Editing a minibinder against an actinomycete peptidoglycan-binding protein

The surface this binder covered was a short helix and the aromatic loop leading into it, flanked by a bit of strand and an acidic helix. The target was a peptidoglycan-binding protein from Actinomycetes, possibly just one domain of it.

Target sequence: MRRLRVSAGLLVATAAMAVAGAPMAHASGNESPQYWNPICLAHGSQNWTVDGGTIPVPTEQLQYGNPYGTADCVEFLQALLGIPEDGSFGPQTNAAVRSFQQANLVRGYCGPVDGIVGPRTWFCLMAQN

Starting binder, 88 residues: MAKYSREEKERIFRELFKQAEKLMKELKGKPEAEADKELEAFVERYFKKHDLDPEQADFAKKVFQIHLHFGGMDPKKTFESLLRKLVQ

In silico complex, binder last:
């Protein structure tokens, strides 16, 4: 919950997603469950390391206008931002990415405020401490 | 000529997901390389048994391996998304 307030500049939907699967999401605390999208990552991933943390981030770079990646990875991005997961990188997704980048600019490794989701922005979206 | 109707593929892949989920529970806690190898072998045998597209096997293996090690979004959502890709 608090992490999402800091990261996105949007009030990310902080209620637990209404996931109908087992195991149940840990919805009740101040921490949202971390969601990784195996479908997106299966299209390609690379290990990215910042300050002793290494995680597999998507190799797809996403941006407004002509997203290079798949709808699968746009849906993943939208889930991480807490916006509707329609698989289309439209103006709402662009604004949410730029807001996230702006909110995290002081960290120095999350990427510039350009609306482009490369490995640095992927890392910060996916690395929920 | 297609060997299976969409409906037949759906049944075959839903059974795959059921068996894969059971296997992943058994593999929990094992070394990553060993678990990956067992998942890979299972998927390869299943695809061969049902004469399914080997290129789809490669994608399915990656999805299951990632799901096992990192969790992910709701398992139901993950498998429904994979199903849609496999039956196209």
């Amino acid at each position: 919950m608090r992490r999402l307030r800091v990261s996105a500049g949007l009030l990310v939907a902080t209620a637990a997603m209404a996931v109908a699967g087992a195991p149940m999401a840990h919805a009740s605390g101040n921490e949202s469950p971390q969601y990784w999208n195996p479908i997106c990552l299966a299209h390609g991933s690379q290990n990215w390391t910042v300050d002793g943390g290494t995680i597999p981030v998507p190799t797809e770079q996403l941006q407004y206008g002509n997203p290079y990646g798949t709808a699968d990875c746009v849906e993943f991005l939208q889930a991480l931002l807490g916006i509707p997961e329609d698989g289309s990188f439209g103006p709402q997704t662009n604004a949410a990415v730029r807001s996230f980048q702006q909110a995290n600019l002081v960290r120095g490794y999350c990427g510039p405020v350009d609306g482009i989701v490369g490995p640095r922005t992927w890392f910060c979206l996916m690395a929920q401490n | 000529m297609a060997k299976y109707s969409r409906e037949e593929k759906e049944r075959i892949f839903r059974e795959l997901f059921k068996q894969a989920e059971k296997l992943m529970k058994e593999l929990k806690g094992k070394p990553e390389a060993e678990a990956d190898k067992e998942l890979e072998a299972f998927v390869e045998r299943y695809f061969k048994k049902h004469d399914l597209d080997p290129e789809q096997a490669d994608f399915a293996k990656k999805v299951f391996q990632i799901h096992l090690h990192f969790g992910g979004m709701d398992p139901k959502k993950t498998f429904e998304s994979l199903l849609r890709k496999l039956v196209q």

All structures and binding effects here were computed, and none was measured. At the start, the binder's third helix lay across target P38, I39, L41, A42 and H43, the following loop reached target Y35, W36 and P56, and the fourth helix met target P38, I39 and D72. Each trial edited the incumbent, meaning the best design so far. Edits always refer to binder residues.

Trial 1 was L82->V + K85->R. Binder L82 grazed target I39, while K85 rested on I39 and formed a salt bridge with target D72. The predicted effect was strongly negative. No reliable binding arrangement emerged, so there were no contacts to read. Arginine keeps the charge, which suggests a problem with its shape or with valine, a poorer helix former than leucine.

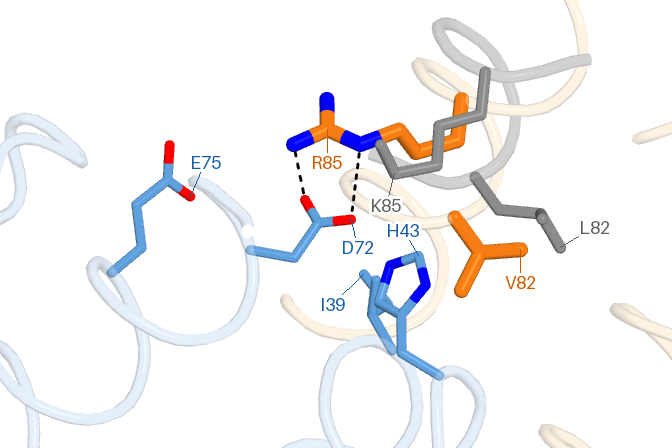
L82->V + K85->R near target I39 and D72, with old side chains in gray, new ones in orange and target residues in blue. Only one of the repeated predictions is pictured each time, with dashes for its possible hydrogen bonds; some don't hold up in repeat predictions, and the text doesn't count them.

Trial 2 made G71->P + M73->Q in the binder's loop. G71 had no lasting contact, and M73 leaned on target Y35. The pair was predicted to strengthen binding and was carried forward. The binder moved, leaving Q73 lightly against target P33, W36 and N37, with P71 still free. Proline may have stiffened the loop, though the contacts did not explain the gain.

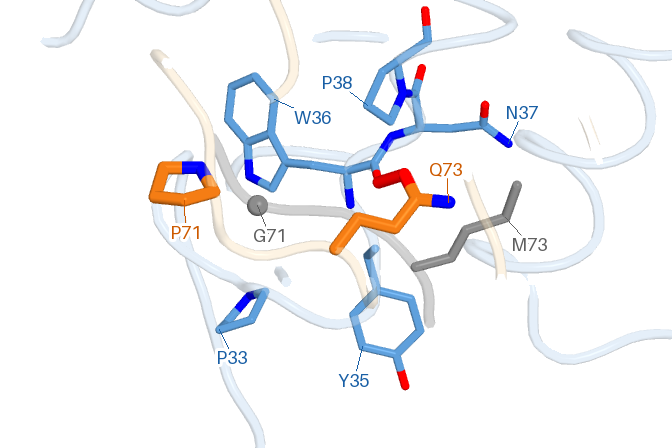
G71->P + M73->Q beside target P33, Y35, W36 and N37.

Trial 3 tried I66->L + Q73->Y + L82->I. Binder I66 sat against target P38, L41 and A42, Q73 skimmed the target's aromatic loop, and L82 grazed target I39. These edits were predicted to weaken binding greatly, and the complex could not be modelled with confidence. Leucine and isoleucine branch differently, so either swap could have spoiled a close fit, as could the bulky tyrosine.

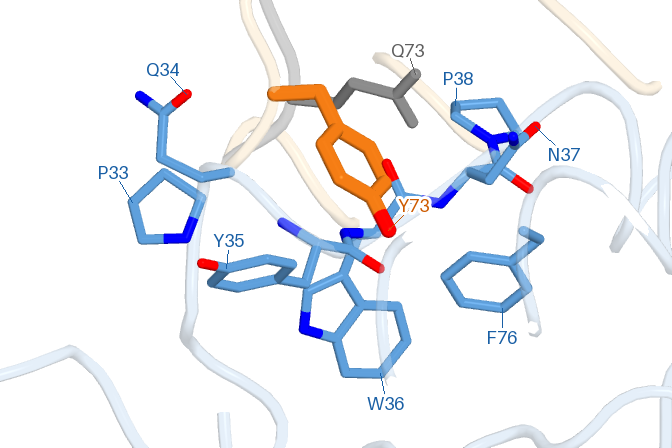
Q73->Y near target Y35, W36 and N37, superimposed on the earlier pose.

Trial 4 combined K62->R + K77->R + S81->Q. Binder K62 lay on target A42, K77 brushed target E85, and S81 touched target I39. The predicted effect was about neutral, so the incumbent stayed. In a shifted pose, R62 added a hydrogen bond to the A42 backbone, R77 formed a salt bridge with E85, and Q81 stayed on I39. Exposed polar bonds compete with water, which may be why they bought so little.

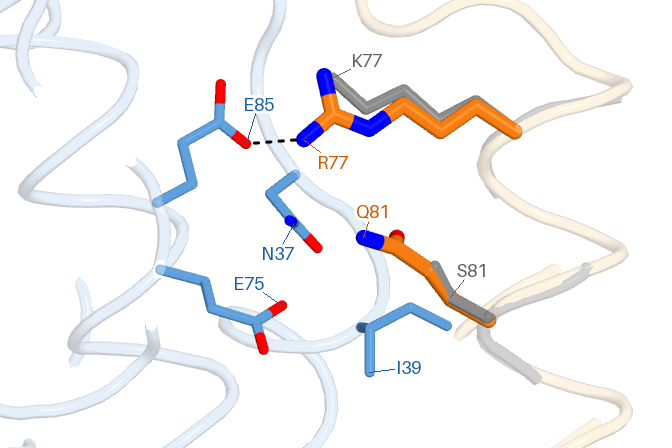
K77->R + S81->Q with target N37, I39, E75 and E85.

Trial 5 was H67->S + F70->Q + S81->Q. Binder H67 grazed target P38, F70 lay against target W36 and P56, and S81 touched target I39. The predicted effect was positive, making this the incumbent. As the binder resettled, Q70 kept touching W36 and hydrogen-bonded to its backbone, Q81 bonded to target N37 while still covering I39, and S67 grazed P38. Glutamine plausibly suited this edge, where polar groups sit beside greasy ones, but no edit was isolated.

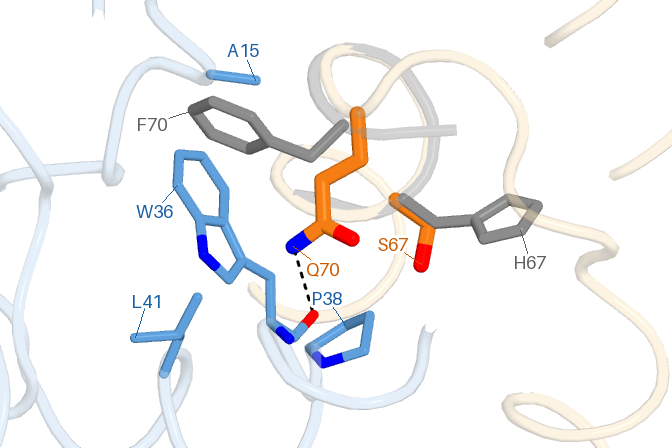
H67->S + F70->Q near target W36, P38 and L41, with the binders superimposed.

Trial 6 tested I66->V + H69->Y + K85->N. Binder I66 touched target P38, L41 and A42, H69 had no regular partner, and K85 met target I39 and D72. Predicted binding was essentially unchanged, and the edits were dropped. V66 lost A42, Y69 stayed free, and N85 replaced the D72 salt bridge with a hydrogen bond. The pose moved, giving binder Q73 a backbone bond with target W36 and Q81 a bond to target E75, which may have offset the losses.

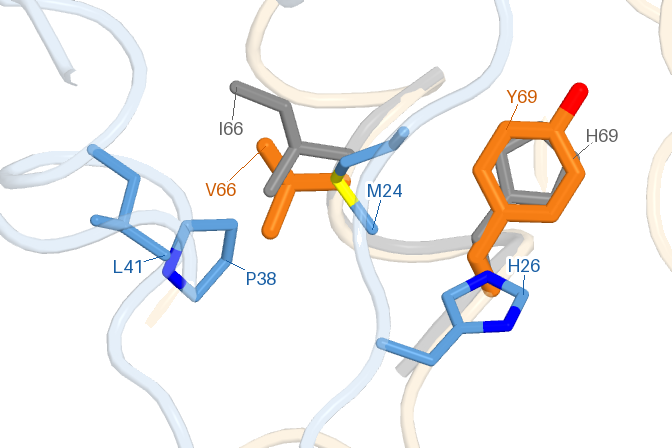
I66->V + H69->Y near target P38 and L41, with the binders superimposed.

Trial 7 brought F59->L + K77->H + K85->Y. Binder F59 covered target I39, A42 and H43, K77 had no persistent contact, and K85 paired with target D72 beside I39. A large negative effect was predicted, with no trustworthy pose. Leucine offers less surface than phenylalanine and tyrosine cannot make a salt bridge, so both ends of the I39 patch may have suffered.

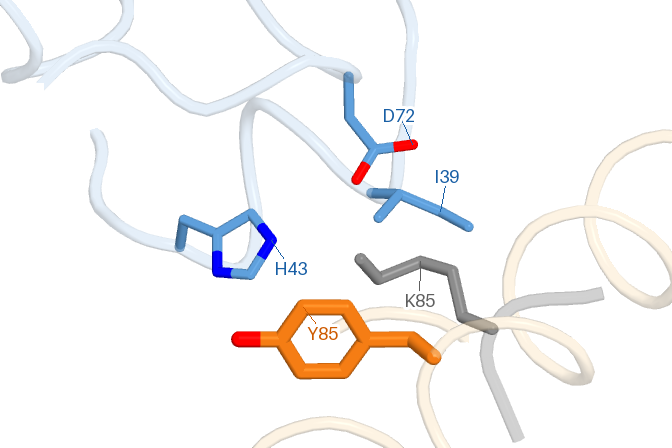
K85->Y near target I39, H43 and D72.

Trial 8 was D58->W + I66->E + K85->Q. Binder D58 stood clear of the target, I66 sat on target P38, L41 and A42, and K85 met target I39 and D72. The set was predicted to weaken binding sharply, and no dependable complex formed. Glutamate was my main suspect, since burying a charge against nonpolar side chains is costly.

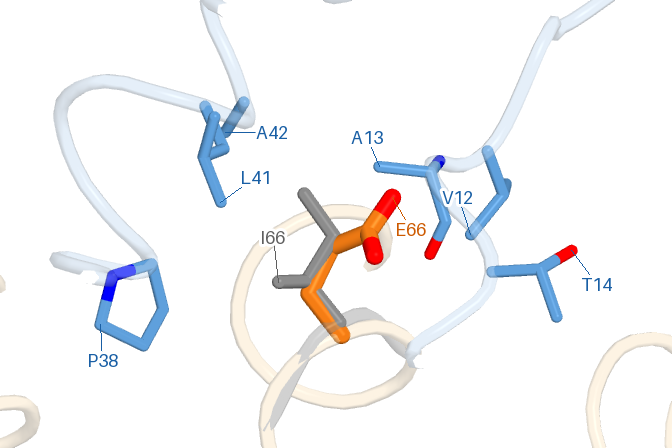
I66->E near target P38, L41 and A42, superimposed on the earlier pose.

Trial 9 made E55->Q + I66->T + Q73->V. Binder E55 had no stable contact, I66 occupied its usual patch, and Q73 lightly touched target P33, W36 and P38. The predicted effect was strongly negative. In the altered pose, Q55 remained free, V73 rested on P38, T66 kept target P38 and L41 but lost A42, and binder Q81 lost its bond to target N37. Valine at 66 had also lost A42, so threonine's polar hydroxyl or the missing N37 bond seemed likelier causes.

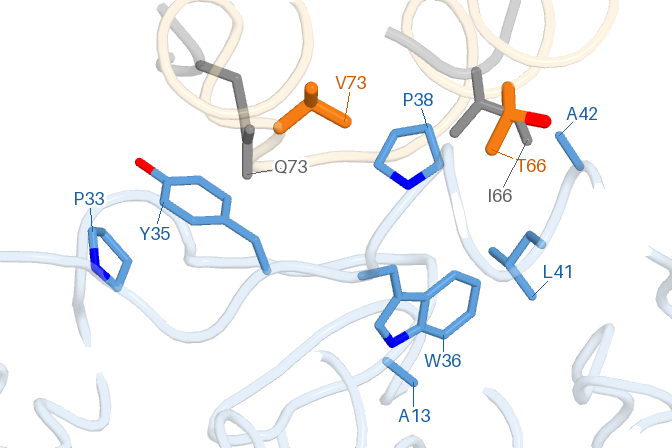
I66->T + Q73->V with target W36, P38, L41 and A42.

Trial 10 introduced D58->W + K62->Y + S67->Y. Binder D58 was off the interface, K62 lay on target A42, and S67 grazed target P38. Together they were predicted to weaken binding substantially. The aromatics found no new partners: W58 stayed free, Y62 lay on A42 and Y67 grazed P38. Binder V63 gained contact with P38 while K85 lost target I39, changes too modest to explain the drop.

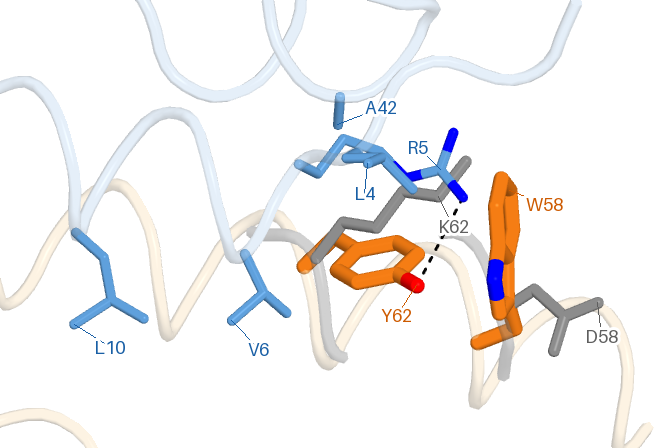
D58->W + K62->Y with target L4, R5, V6 and A42.

Trial 11 tried Q65->M + P71->W + K85->H. Neither binder Q65 nor P71 had a lasting contact, while K85 met target I39 and D72. The predicted effect was negligible, and the incumbent stood. With the binder repositioned, M65 stayed free, W71 brushed target P33, binder T78 lost I39, and H85 touched and hydrogen-bonded to D72. As with asparagine, a hydrogen bond apparently could replace the salt bridge, though glutamine's trial warned against assuming any donor would do.

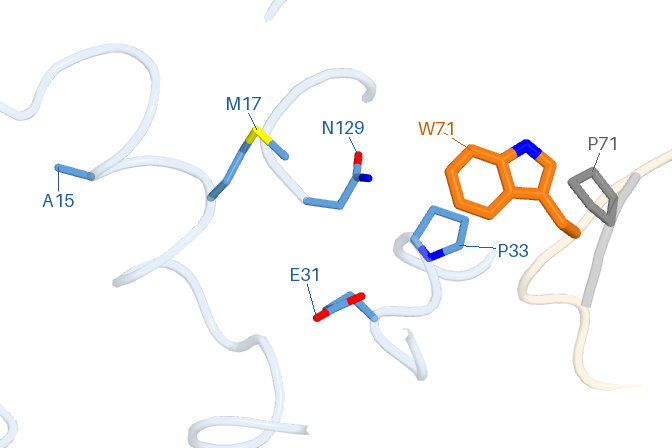
P71->W near target E31 and P33.

Trial 12 was D36->N + K77->R + V87->A, at binder positions that all lacked regular target contact. It was predicted to strengthen binding and became the incumbent. N36 and A87 stayed free, but R77 lay against target Y35 and formed a salt bridge with target E85. Binder P71 settled on target W36, G72 made a backbone-to-backbone bond with it, and D74 met Y35, while Q70 loosened from W36 and K85 left target I39. Arginine's flat, charged tip suits an aromatic ring beside an acid. The salt bridge had brought no net gain in trial 4, so the Y35 contact and closer loop may have mattered more.

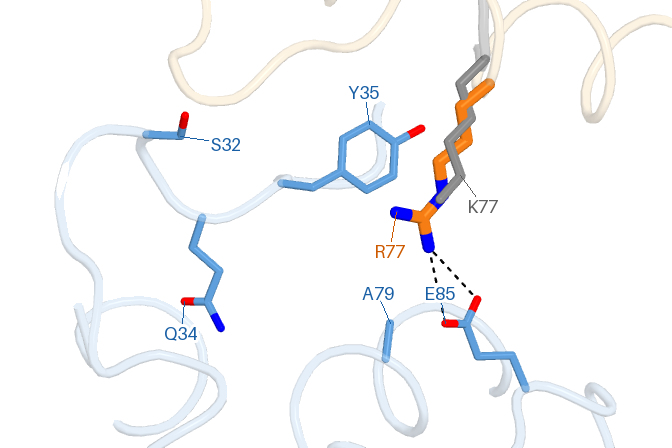
K77->R with target Y35 and E85.

Trial 13 combined I66->M + P71->K + R77->Y. Binder I66 touched target P38, L41 and A42, P71 rested on target P33 and W36, and R77 held target Y35 and E85. The predicted effect was large and negative. The pose changed, M66 lost A42, and K71 and Y77 disengaged. Binder Q70 regained W36, but G72 lost its bond there, and D74 and T78 lost their hold on Y35. Losing so much of the grip on the target's loop probably did the damage.

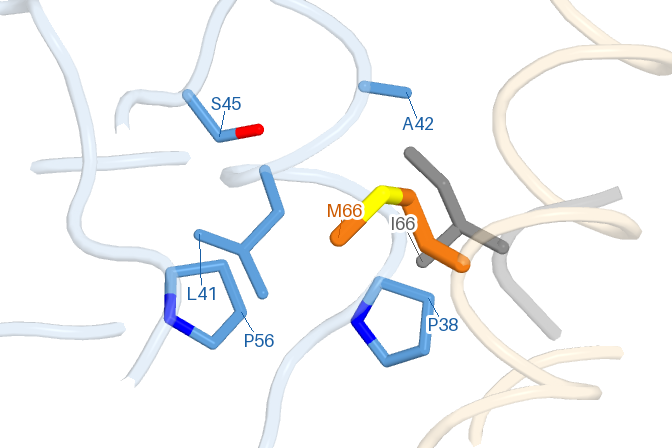
I66->M near target P38, L41 and A42.

Trial 14 tested I66->N + S67->K + R77->H. Binder I66 covered target P38, L41 and A42, S67 grazed P38, and R77 joined target Y35 and E85. These were predicted to weaken binding severely. N66 kept only P38, bonding to its backbone, K67 also pressed on P38, and H77 scarcely reached its partners. Binder G72 and Q73 lost their bonds to target W36, though Q70 gained one and Q81 bonded to target E75. The new polar bonds apparently could not repay the lost nonpolar cover and salt bridge.

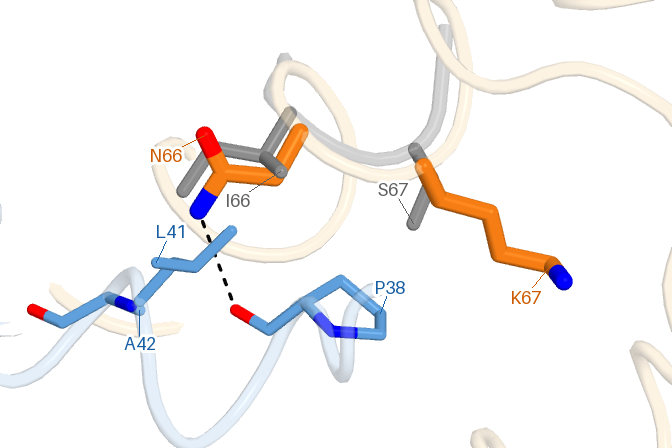
I66->N + S67->K with target P38, L41 and A42.

Trial 15 made F59->L + I66->T + Q81->W. Binder F59 and I66 together spanned the target's short helix, and Q81 lay on target I39 while bonding to target N37 and D72. A strongly negative effect was predicted. L59 only brushed target A42, T66 lost it, and W81 touched I39 and D72 without the hydrogen bonds. The binder shifted, with V63 leaving I39 and P71 and G72 leaving target W36, although R77 gained a salt bridge with target E31. Smaller side chains likely left the helix poorly covered.

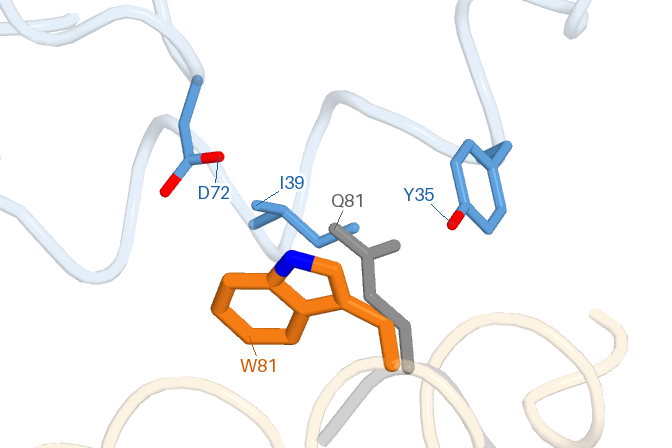
Q81->W near target Y35, I39 and D72, with the binders superimposed.

Trial 16 was F59->Y + V63->P + R77->Y. Binder F59 covered target I39, A42 and H43, V63 sat on target P38 and I39, and R77 engaged target Y35 and E85. The edits were predicted to weaken binding drastically, leaving no credible pose. Proline inside a helix breaks backbone hydrogen bonding and may have distorted the binding face, so this said little about tyrosine at 59.

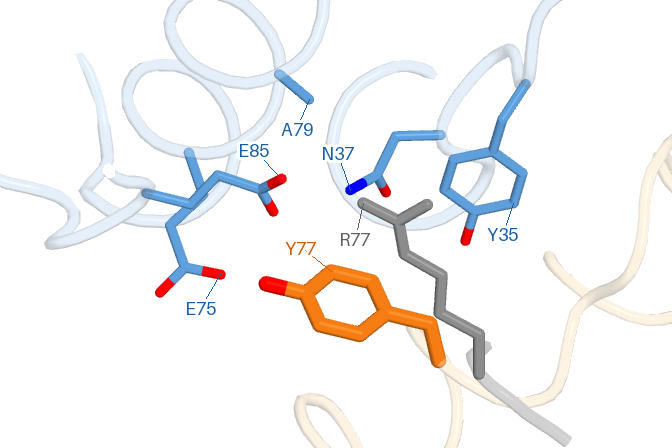
R77->Y near target Y35 and E85, superimposed on the earlier pose.

Trial 17 tried K62->R + Q70->E + P71->G. Binder K62 lay on target A42, Q70 skimmed target W36 and P56, and P71 rested on target P33 and W36. The predicted effect was negative. R62 again bonded to the A42 backbone and E70 leaned on W36, but G71 merely brushed target Q34. Binder Q73 and T78 lost their hydrogen bonds to W36 and target Y35, respectively, perhaps because glycine loosened the loop.

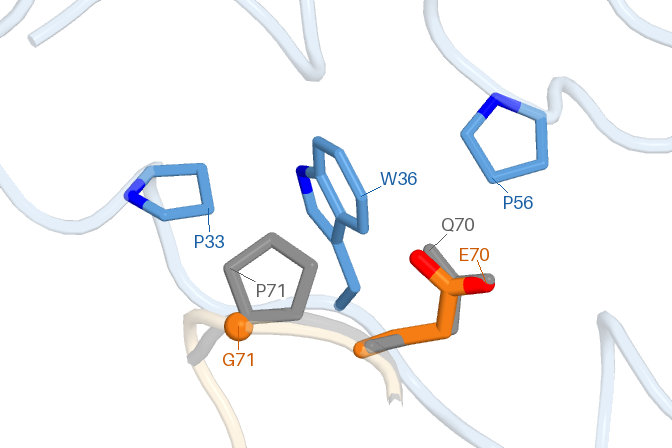
Q70->E + P71->G with target P33, W36 and P56.

Trial 18 made Y4->K + E21->D + D58->E, none at a binder residue in sustained contact with the target. The set was predicted to strengthen binding and was kept. The new residues also stayed off the interface, so contacts gave no explanation, and an effect on the binder's own fold was only a guess.

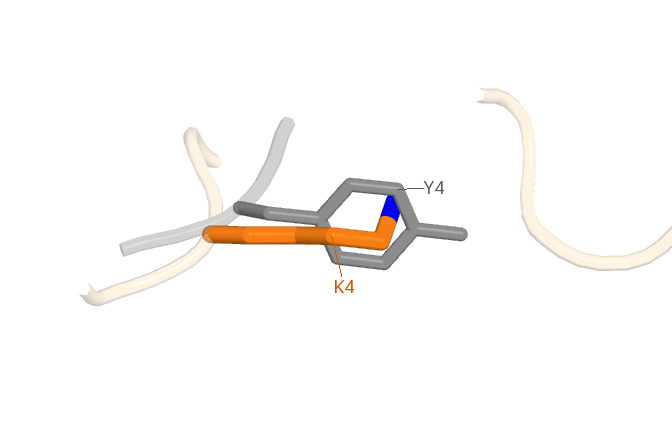
Y4->K, with no target residue close enough to be drawn.

That design was the overall best, carrying the edits of trials 2, 5, 12 and 18. It had a confidently modelled interface and was predicted to bind far more strongly than the start.

Final binder: MAKKSREEKERIFRELFKQADKLMKELKGKPEAEANKELEAFVERYFKKHDLDPEQAEFAKKVFQISLHQPGQDPKRTFEQLLRKLAQ

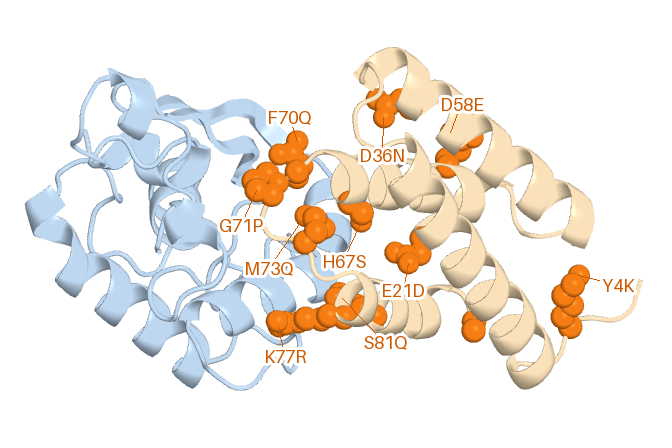
The whole final complex, with the target pale blue, the binder pale orange and side chains that differ from the start as orange spheres.

Since edits always came in groups, advice on single positions remains inference. The predictions favored nonpolar cover over target P38, I39, L41 and A42, supplied mainly by binder F59, V63 and I66 with help from K62, T78 and L82. Isoleucine suited position 66, and valine was the only replacement seen without a large predicted loss.

Around that core, they favored a binder loop fitted to target Y35 and W36, with P71 against the tryptophan, G72 and Q73 bonding to its backbone, and D74 and T78 meeting the tyrosine. The polar rim suited arginine at 77 for target Y35 and E85, glutamine at 81 for target N37, and lysine at 85 for target D72, with asparagine or histidine apparently tolerable there. They disfavored designs with polar or charged residues at 66, leucine at 59, proline within the third helix, tyrosine or histidine at 77, or added aromatic bulk at 58, 62 and 67.